The binder covered a loop-rich surface of the disulfide oxidoreductase YuzD. One side of this patch was the loop bearing a pair of cysteines, and the rest was a mostly acidic stretch with a phenylalanine and a tyrosine in its midst. All structures and binding outcomes described here were computed, and none was measured.

Target sequence: MNKENVTITVYGADQRCASCVNAPGSKETYEWLQAAIGRKYGNEEITYRYIDIFTAEEDEYTEKIMEDELFYPLVLVEGEIAGEGDPRLKSVYQHLEKHGLSAQEG

Starting minibinder, 94 residues: HPLTEREREMVERFKRRILEQIAALLKRQGLELSERSVERLTAFVQETLIRAIRNRPGESERAIFRDANQAGNWFAGPLLREDEAEEAARAAAR

Here is the predicted structure of the unmutated complex.
């Protein structure tokens, strides 16, 4: 299968929800996703982007988050939603492999 | 202490909307909470809404909704993990 860089985009906000006891912040989620994904797939085929929903230019996803139609932190693999709010690594990994990534060879 | 009639109506309206949105999110991912976990999520969302009304009386309805919506979604994660652990334990016991 042809392999090209896969873009992972995380939409987030610095503000934490007041009632989200012990939940990680969006930036913390972004960072641990990078660490976990980097360990499994390496980092030469992946591009990571973090978008702050309050400071970035408005787009379809920032609008939906601001209207409470989607949950943040929102994780996209290319243009597909792989996680919302509390992203699951299994789902993120499935989307990455769907786009042609393979776990690093032992 | 006691909620006004308006506040009770708001709690019911927001609770329903939040539970619907979380269910839709899970369905998009091919996931579903157990019946027991739905009951626990429902109680959590309701308690969160009531607590916000009582402890943050100057907050807008939108801010109250957003807080409970995000918190409910976050809480659904542990509930899913508990459901998965229980299913795995039942499978292992066979």
């Amino acid at each position: 299968m042809n392999k090209e860089n896969v873009t992972i985009t995380v939409y987030g906000a610095d503000q934490r929800c007041a009632s989200c006891v012990n939940a990680p912040g969006s930036k913390e989620t972004y960072e641990w996703l990078q660490a976990a994904i980097g360990r499994k797939y390496g980092n030469e085929e992946i591009t990571y982007r973090y978008i702050d929903i309050f400071t970035a230019e408005e787009d379809e996803y920032t609008e939906k988050i601001m209207e409470d139609e989607l949950f943040y932190p929102l994780v996209l693999v290319e243009g597909e939603i792989a996680g919302e709010g509390d992203p699951r690594l299994k789902s993120v990994y499935q989307h990455l492999e769907k786009h042609g990534l393979s776990a690093q060879e032992g | 202490h006691p909620l006004t009639e308006r506040e009770r109506e708001m709690v019911e309206r927001f609770k329903r909307r939040i539970l619907e949105q979380i269910a839709a999110l899970l369905k998009r991912q091919g996931l579903e909470l157990s019946e027991r976990s739905v009951e626990r999520l429902t109680a959590f969302v309701q308690e969160t809404l009531i607590r916000a009304i009582r402890n943050r009386p100057g907050e807008s309805e939108r801010a109250i909704f957003r807080d409970a919506n995000q918190a409910g979604n976050w809480f659904a994660g542990p509930l899913l993990r508990e459901d998965e652990a229980e299913e795995a334990a039942r499978a292992a016991a066979r």

Helix 3 of the binder supplied most of the starting interface. Its Asp67, Gln70, Ala71 and Trp74 lay along the target's cysteine loop, while its Arg66, Arg81 and Glu84 formed salt bridges with target Asp68, Asp86 and Arg88, respectively. Helix 1 met target Asp68, Phe71 and Glu84 (both chains had a glutamate at position 84). Each mutant was made from, and compared with, the best design so far, called the template.

Changing binder aspartate 67 to leucine made predicted affinity far lower. The aspartate, on helix 3, had hydrogen-bonded to the backbone of target Ala18 and Ser19 and to the Ser19 side chain. A leucine side chain cannot form such bonds, which probably explained why the mutant had no reliable placement on the target.

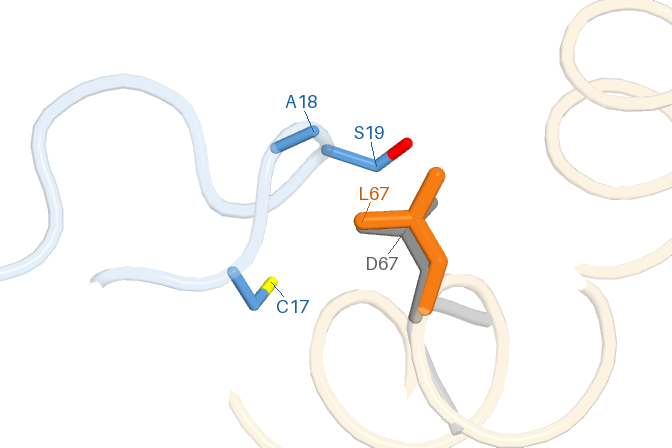
Aspartate 67 (gray) to leucine (orange), overlaid on the template's pose, with target Cys17, Ala18 and Ser19 in blue. The close-ups each come from a single predicted structure, whose polar contacts are dashed; some don't hold up in repeat predictions, and the text doesn't count them.

The mutant with aspartate 67 to histidine also ranked far worse, and its binding position was uncertain. Histidine can form hydrogen bonds, but its bulky, mostly neutral ring was presumably a poor substitute for a compact carboxylate beside target Ala18 and Ser19.

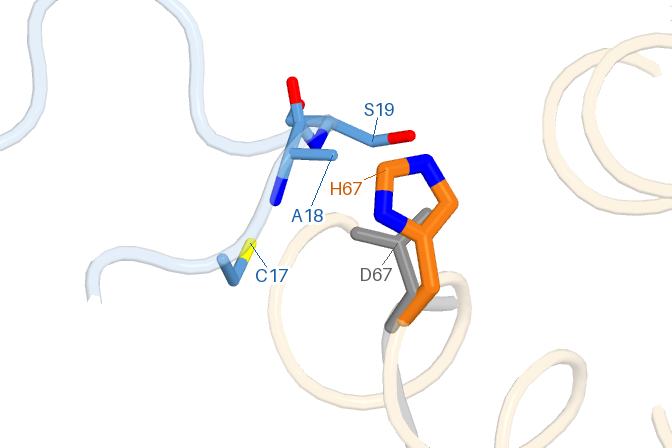
Aspartate 67 to histidine, overlaid on the template's pose, near target Cys17, Ala18 and Ser19.

Converting asparagine 69 to tyrosine, on helix 3, left the ranking about the same. Both side chains rested against target Phe71. Elsewhere, binder Arg66 gained contact with that ring and binder Asn73 gained hydrogen bonds to target Arg88, but these additions brought no clear benefit, and the starting design remained the template.

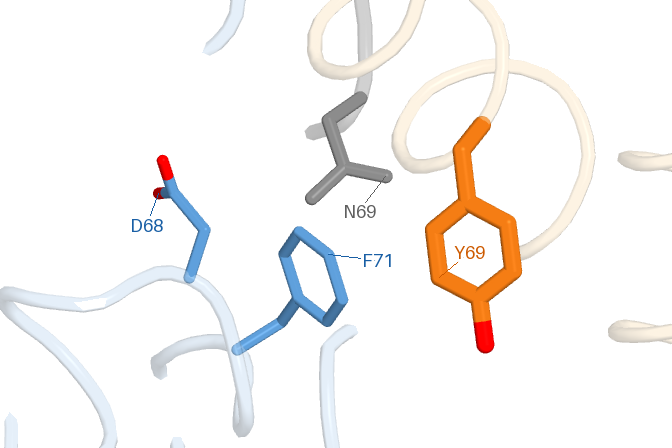
Asparagine 69 to tyrosine, with target Asp68 and Phe71.

With glycine 77 to tyrosine, further along helix 3, predicted affinity was higher. The glycine had only grazed target Asp86, whereas the tyrosine lay against target Gly85 and Asp86 and hydrogen-bonded to the backbone of target Glu84. Filling this space apparently outweighed the loss of a hydrogen bond from binder Gln70 to the backbone of target Tyr72. This mutant became the template.

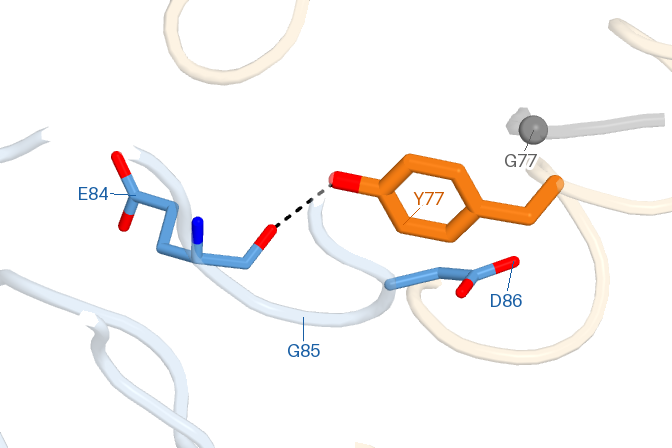
Glycine 77 to tyrosine, with target Glu84, Gly85 and Asp86.

The substitution of arginine 66 to glutamine made no appreciable difference to the ranking. The arginine, on helix 3, had touched target Met66, bonded to its backbone and paired with target Asp68, while glutamine scarcely reached either. A new hydrogen bond between binder Gln70 and target Tyr72 may have offset the loss. The template kept its arginine.

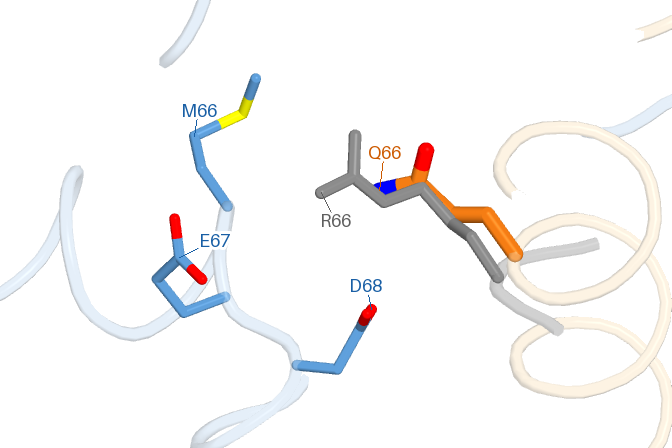
Arginine 66 to glutamine, beside target Met66, Glu67 and Asp68.

Changing the binder's glutamate 84 to asparagine lowered predicted affinity. The glutamate had formed a salt bridge from helix 3 to target Arg88, and the shorter, uncharged asparagine found no lasting partner. The charge pair therefore seemed to make a useful contribution.

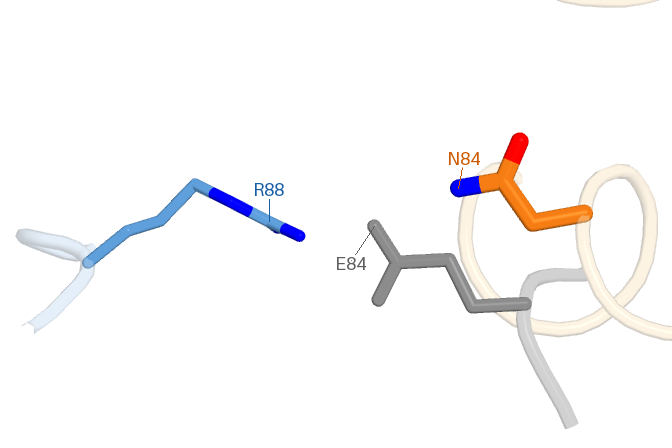
Binder glutamate 84 to asparagine, with target Arg88.

On helix 1, arginine 28 to lysine ranked worse. Although the positive charge was preserved, the salt bridge to target Glu84 disappeared and the lysine made no consistent contact. Arginine's longer reach and broad guanidinium group probably suited this gap better. A new salt bridge between binder Arg62 and target Glu67 did not make up the difference.

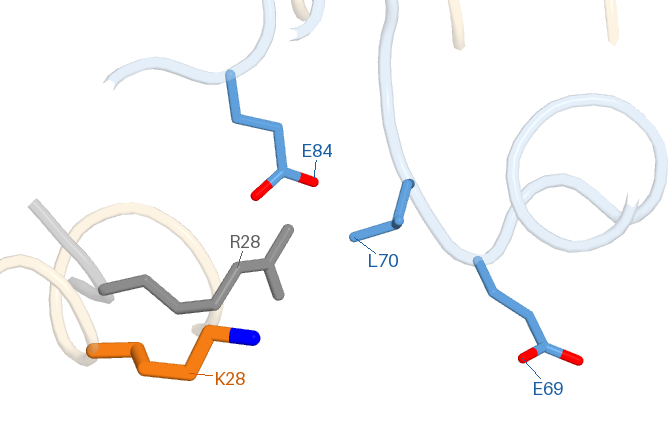
Arginine 28 to lysine, with target Glu69, Leu70 and Glu84.

The mutant carrying isoleucine 22 to tryptophan, also on helix 1, had lower predicted affinity. Isoleucine had only brushed target Phe71 in the template, and tryptophan made fuller contact with it. The contacts did not explain the decline, but they showed that more packing need not mean a better rank.

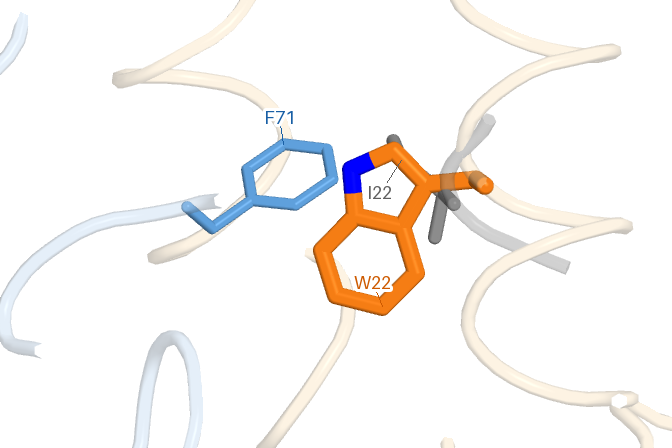
Isoleucine 22 to tryptophan, beside target Phe71.

Converting leucine 25 to aspartate gave a far worse ranking. The leucine had leaned from helix 1 onto target Phe71 and Glu84, and no dependable binding arrangement emerged for the mutant. A carboxylate here would face both an aromatic ring and another negative charge, so poor solvation and repulsion were likely causes.

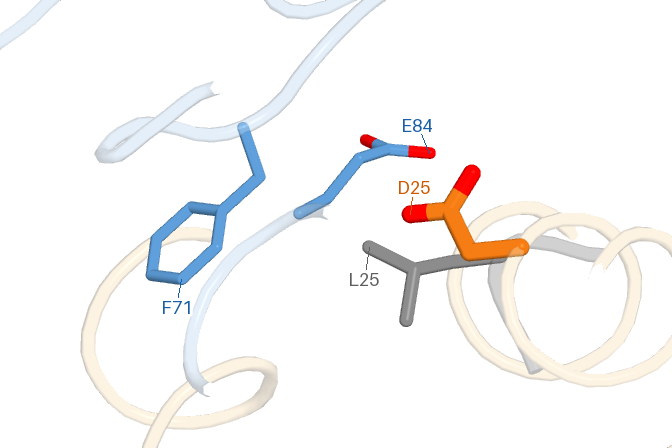
Leucine 25 to aspartate, with target Phe71 and Glu84.

With aspartate 67 to glutamine, predicted affinity was far lower, and the binder could not be placed with confidence. Glutamine is polar, but it is neutral and one carbon longer than aspartate. Either difference could have disrupted the hydrogen bonds to target Ala18 and Ser19.

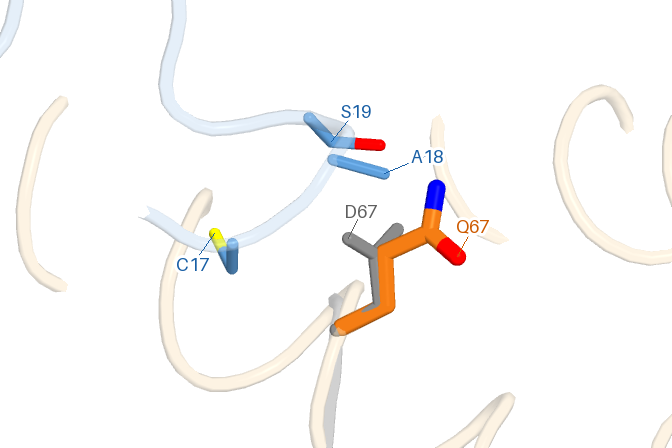
Aspartate 67 to glutamine, overlaid on the template's pose, near target Cys17, Ala18 and Ser19.

Aspartate 67 to serine likewise ranked far worse and left the pose unresolved. Since serine is small, excess bulk could not account for every result at this position. Taken with leucine, histidine and glutamine, it suggested that the target's cysteine loop favored aspartate's particular combination of reach, charge and hydrogen-bond acceptors.

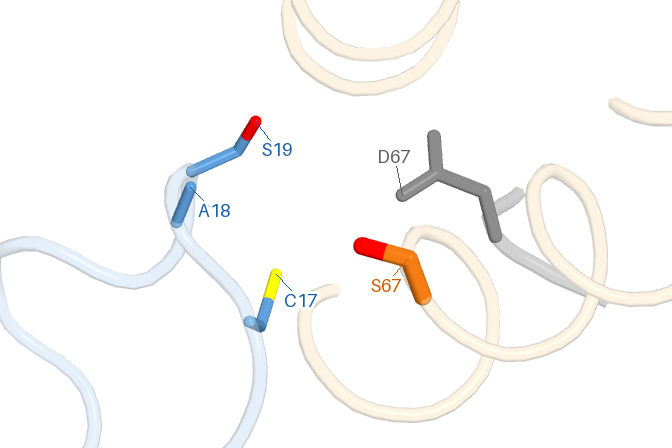
Aspartate 67 to serine, with target Cys17, Ala18 and Ser19.

Changing asparagine 69 to valine lowered predicted affinity. Valine sat against target Phe71 just as asparagine had, so the contacts offered no explanation. Its branched side chain is not well suited to helices and lacks the polar group found in both asparagine and the tolerated tyrosine, and either feature may have mattered.

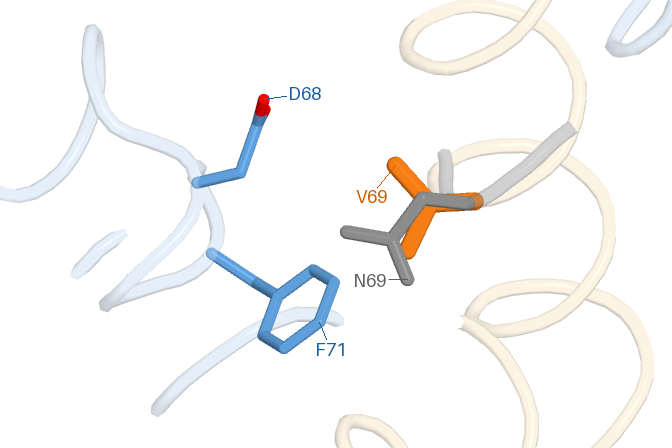
Asparagine 69 to valine, with target Asp68 and Phe71.

The substitution of asparagine 73 to tyrosine, on helix 3, ranked worse. Tyrosine kept the contact with target Phe71, added one with target Gly85 and hydrogen-bonded to the backbone of target Glu84. These gains did not account for the result, although the larger ring may have been costly to accommodate.

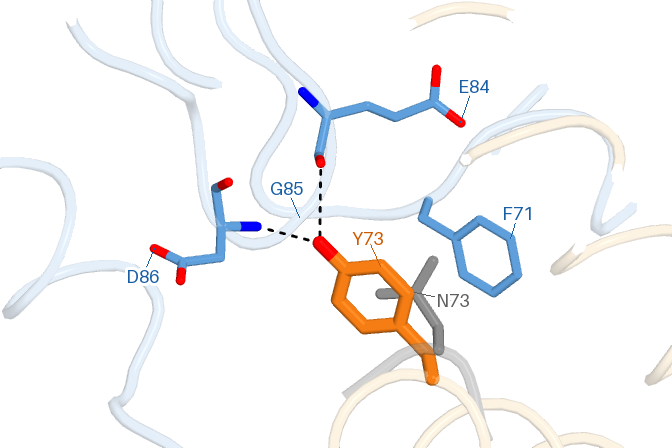
Asparagine 73 to tyrosine, with target Phe71, Glu84, Gly85 and Asp86.

Converting leucine 25 to alanine made predicted affinity far higher. Alanine still touched target Phe71 but no longer reached target Glu84. Meanwhile, binder Gln70, Asn73 and Trp74 gained hydrogen bonds to the backbone of target Tyr72, Glu84 and Val21, respectively. A smaller side chain on helix 1 may have let helix 3 settle more closely, without the charge that aspartate had introduced. This mutant, carrying Ala25 and Tyr77, became the template.

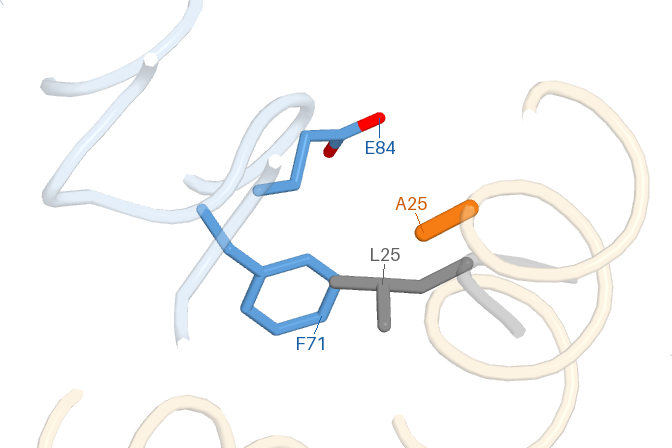
Leucine 25 to alanine, with target Phe71 and Glu84.

Arginine 66 to glutamine, repeated on this template, ranked worse. The salt bridge to target Asp68 and the backbone bond to target Met66 were lost again. This time binder Asn73 and Trp74 also lost their newly gained hydrogen bonds, and Trp74 drew away from target Cys20, although binder Gln29, Asp67 and Gln70 picked up contacts. The value of the arginine seemed to depend on how the rest of the interface was seated.

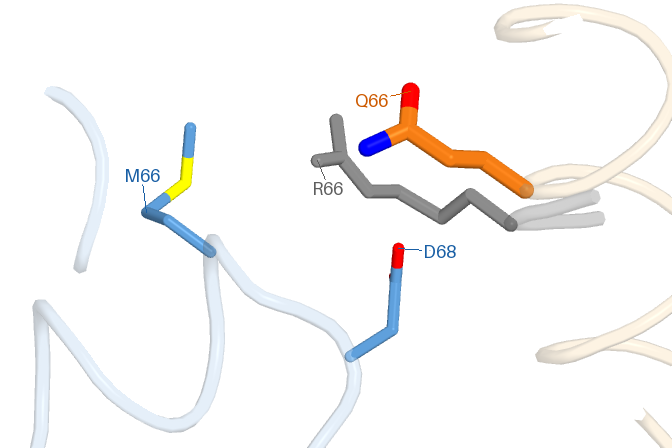
Arginine 66 to glutamine, with target Met66 and Asp68.

With tryptophan 74 to glutamine, on helix 3, predicted affinity was lower. The tryptophan had spread across target Cys20, Ala23, Pro24 and Asp86 and bonded to the backbone of target Val21. Glutamine retained only the Cys20 and Ala23 contacts. Amid gains and losses elsewhere, binder Arg66 lost its salt bridge to target Asp68. The broad indole probably covered this loop better than a slender amide could.

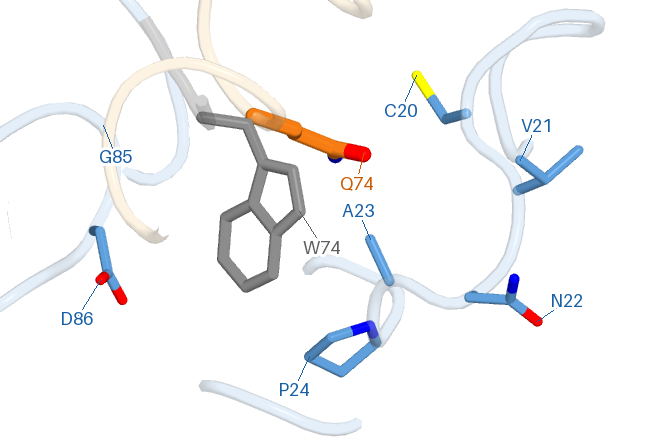
Tryptophan 74 to glutamine, with target Cys20 through Pro24, Gly85 and Asp86.

The mutant with asparagine 69 to arginine ranked better. Arginine preserved the contact with target Phe71, extended to target Asp68 and hydrogen-bonded to the backbone of target Asp68 and Leu70. A long, positive hydrogen-bond donor plausibly suited this acidic loop in a way that tyrosine and valine had not. Binder Gln21 and Phe65 gave up their contacts with target Asp68, while, among other shifts, binder Gln29 bonded to the backbone of target Glu84. Arg69 joined Ala25 and Tyr77 in the template.

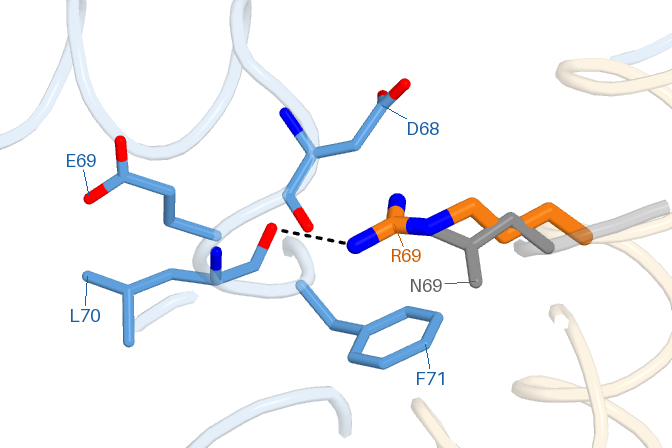
Asparagine 69 to arginine, with target Asp68, Glu69, Leu70 and Phe71.

Changing arginine 69 to leucine made predicted affinity far lower. Leucine still lay against target Asp68 and Phe71 but could not supply the backbone hydrogen bonds. Binder Gln21 recovered its bond to target Asp68, yet both it and binder Ile22 lost touch with target Phe71. As with valine, nonpolar contact alone appeared insufficient here, and the template kept Arg69.

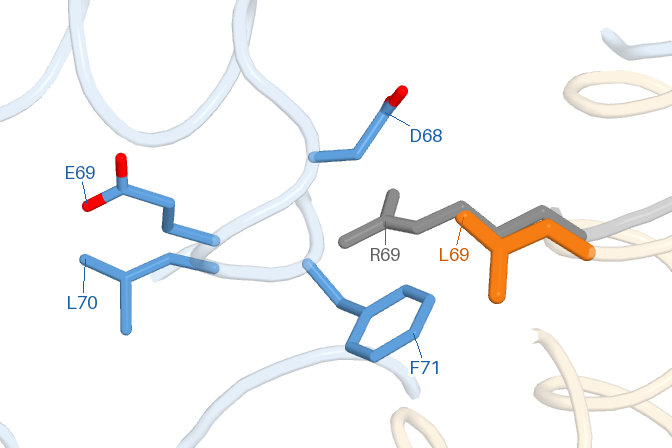
Arginine 69 to leucine, with target Asp68, Glu69, Leu70 and Phe71.

The best design overall combined leucine 25 to alanine, asparagine 69 to arginine and glycine 77 to tyrosine. It ranked far better than the starting design, and its interface was predicted with confidence.

Final sequence: HPLTEREREMVERFKRRILEQIAAALKRQGLELSERSVERLTAFVQETLIRAIRNRPGESERAIFRDARQAGNWFAYPLLREDEAEEAARAAAR

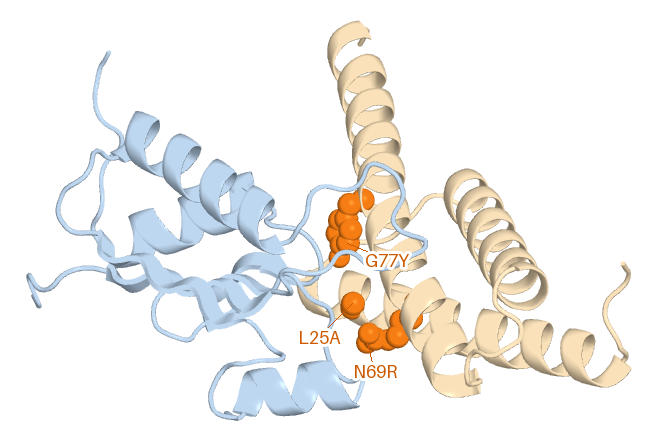
The whole final complex, with the target in pale blue, the binder in pale orange and the substituted Ala25, Arg69 and Tyr77 side chains as orange spheres.

Against the target's cysteine loop, the predictions favored aspartate at binder position 67, bonded to target Ala18 and Ser19, and a broad tryptophan at 74. Along the acidic surface, they favored side chains that both packed and reached the target's backbone: arginine at 69 for target Asp68 and Leu70, and tyrosine at 77 for target Glu84 through Asp86. Binder position 25, facing target Phe71, did best with a small, nonpolar residue. Charge pairs appeared to support these contacts, with binder Arg28 meeting target Glu84, binder Glu84 meeting target Arg88 and, once Ala25 was present, binder Arg66 proving useful opposite target Asp68.

The predictions most strongly disfavored replacing binder Asp67, placing a negative charge at 25 or exchanging Arg69 for a purely nonpolar side chain. They also weighed against shortening the salt-bridging residues at 28 and 84, and against large aromatics at 22 and 73, where added contact around target Phe71 came with lower predicted affinity.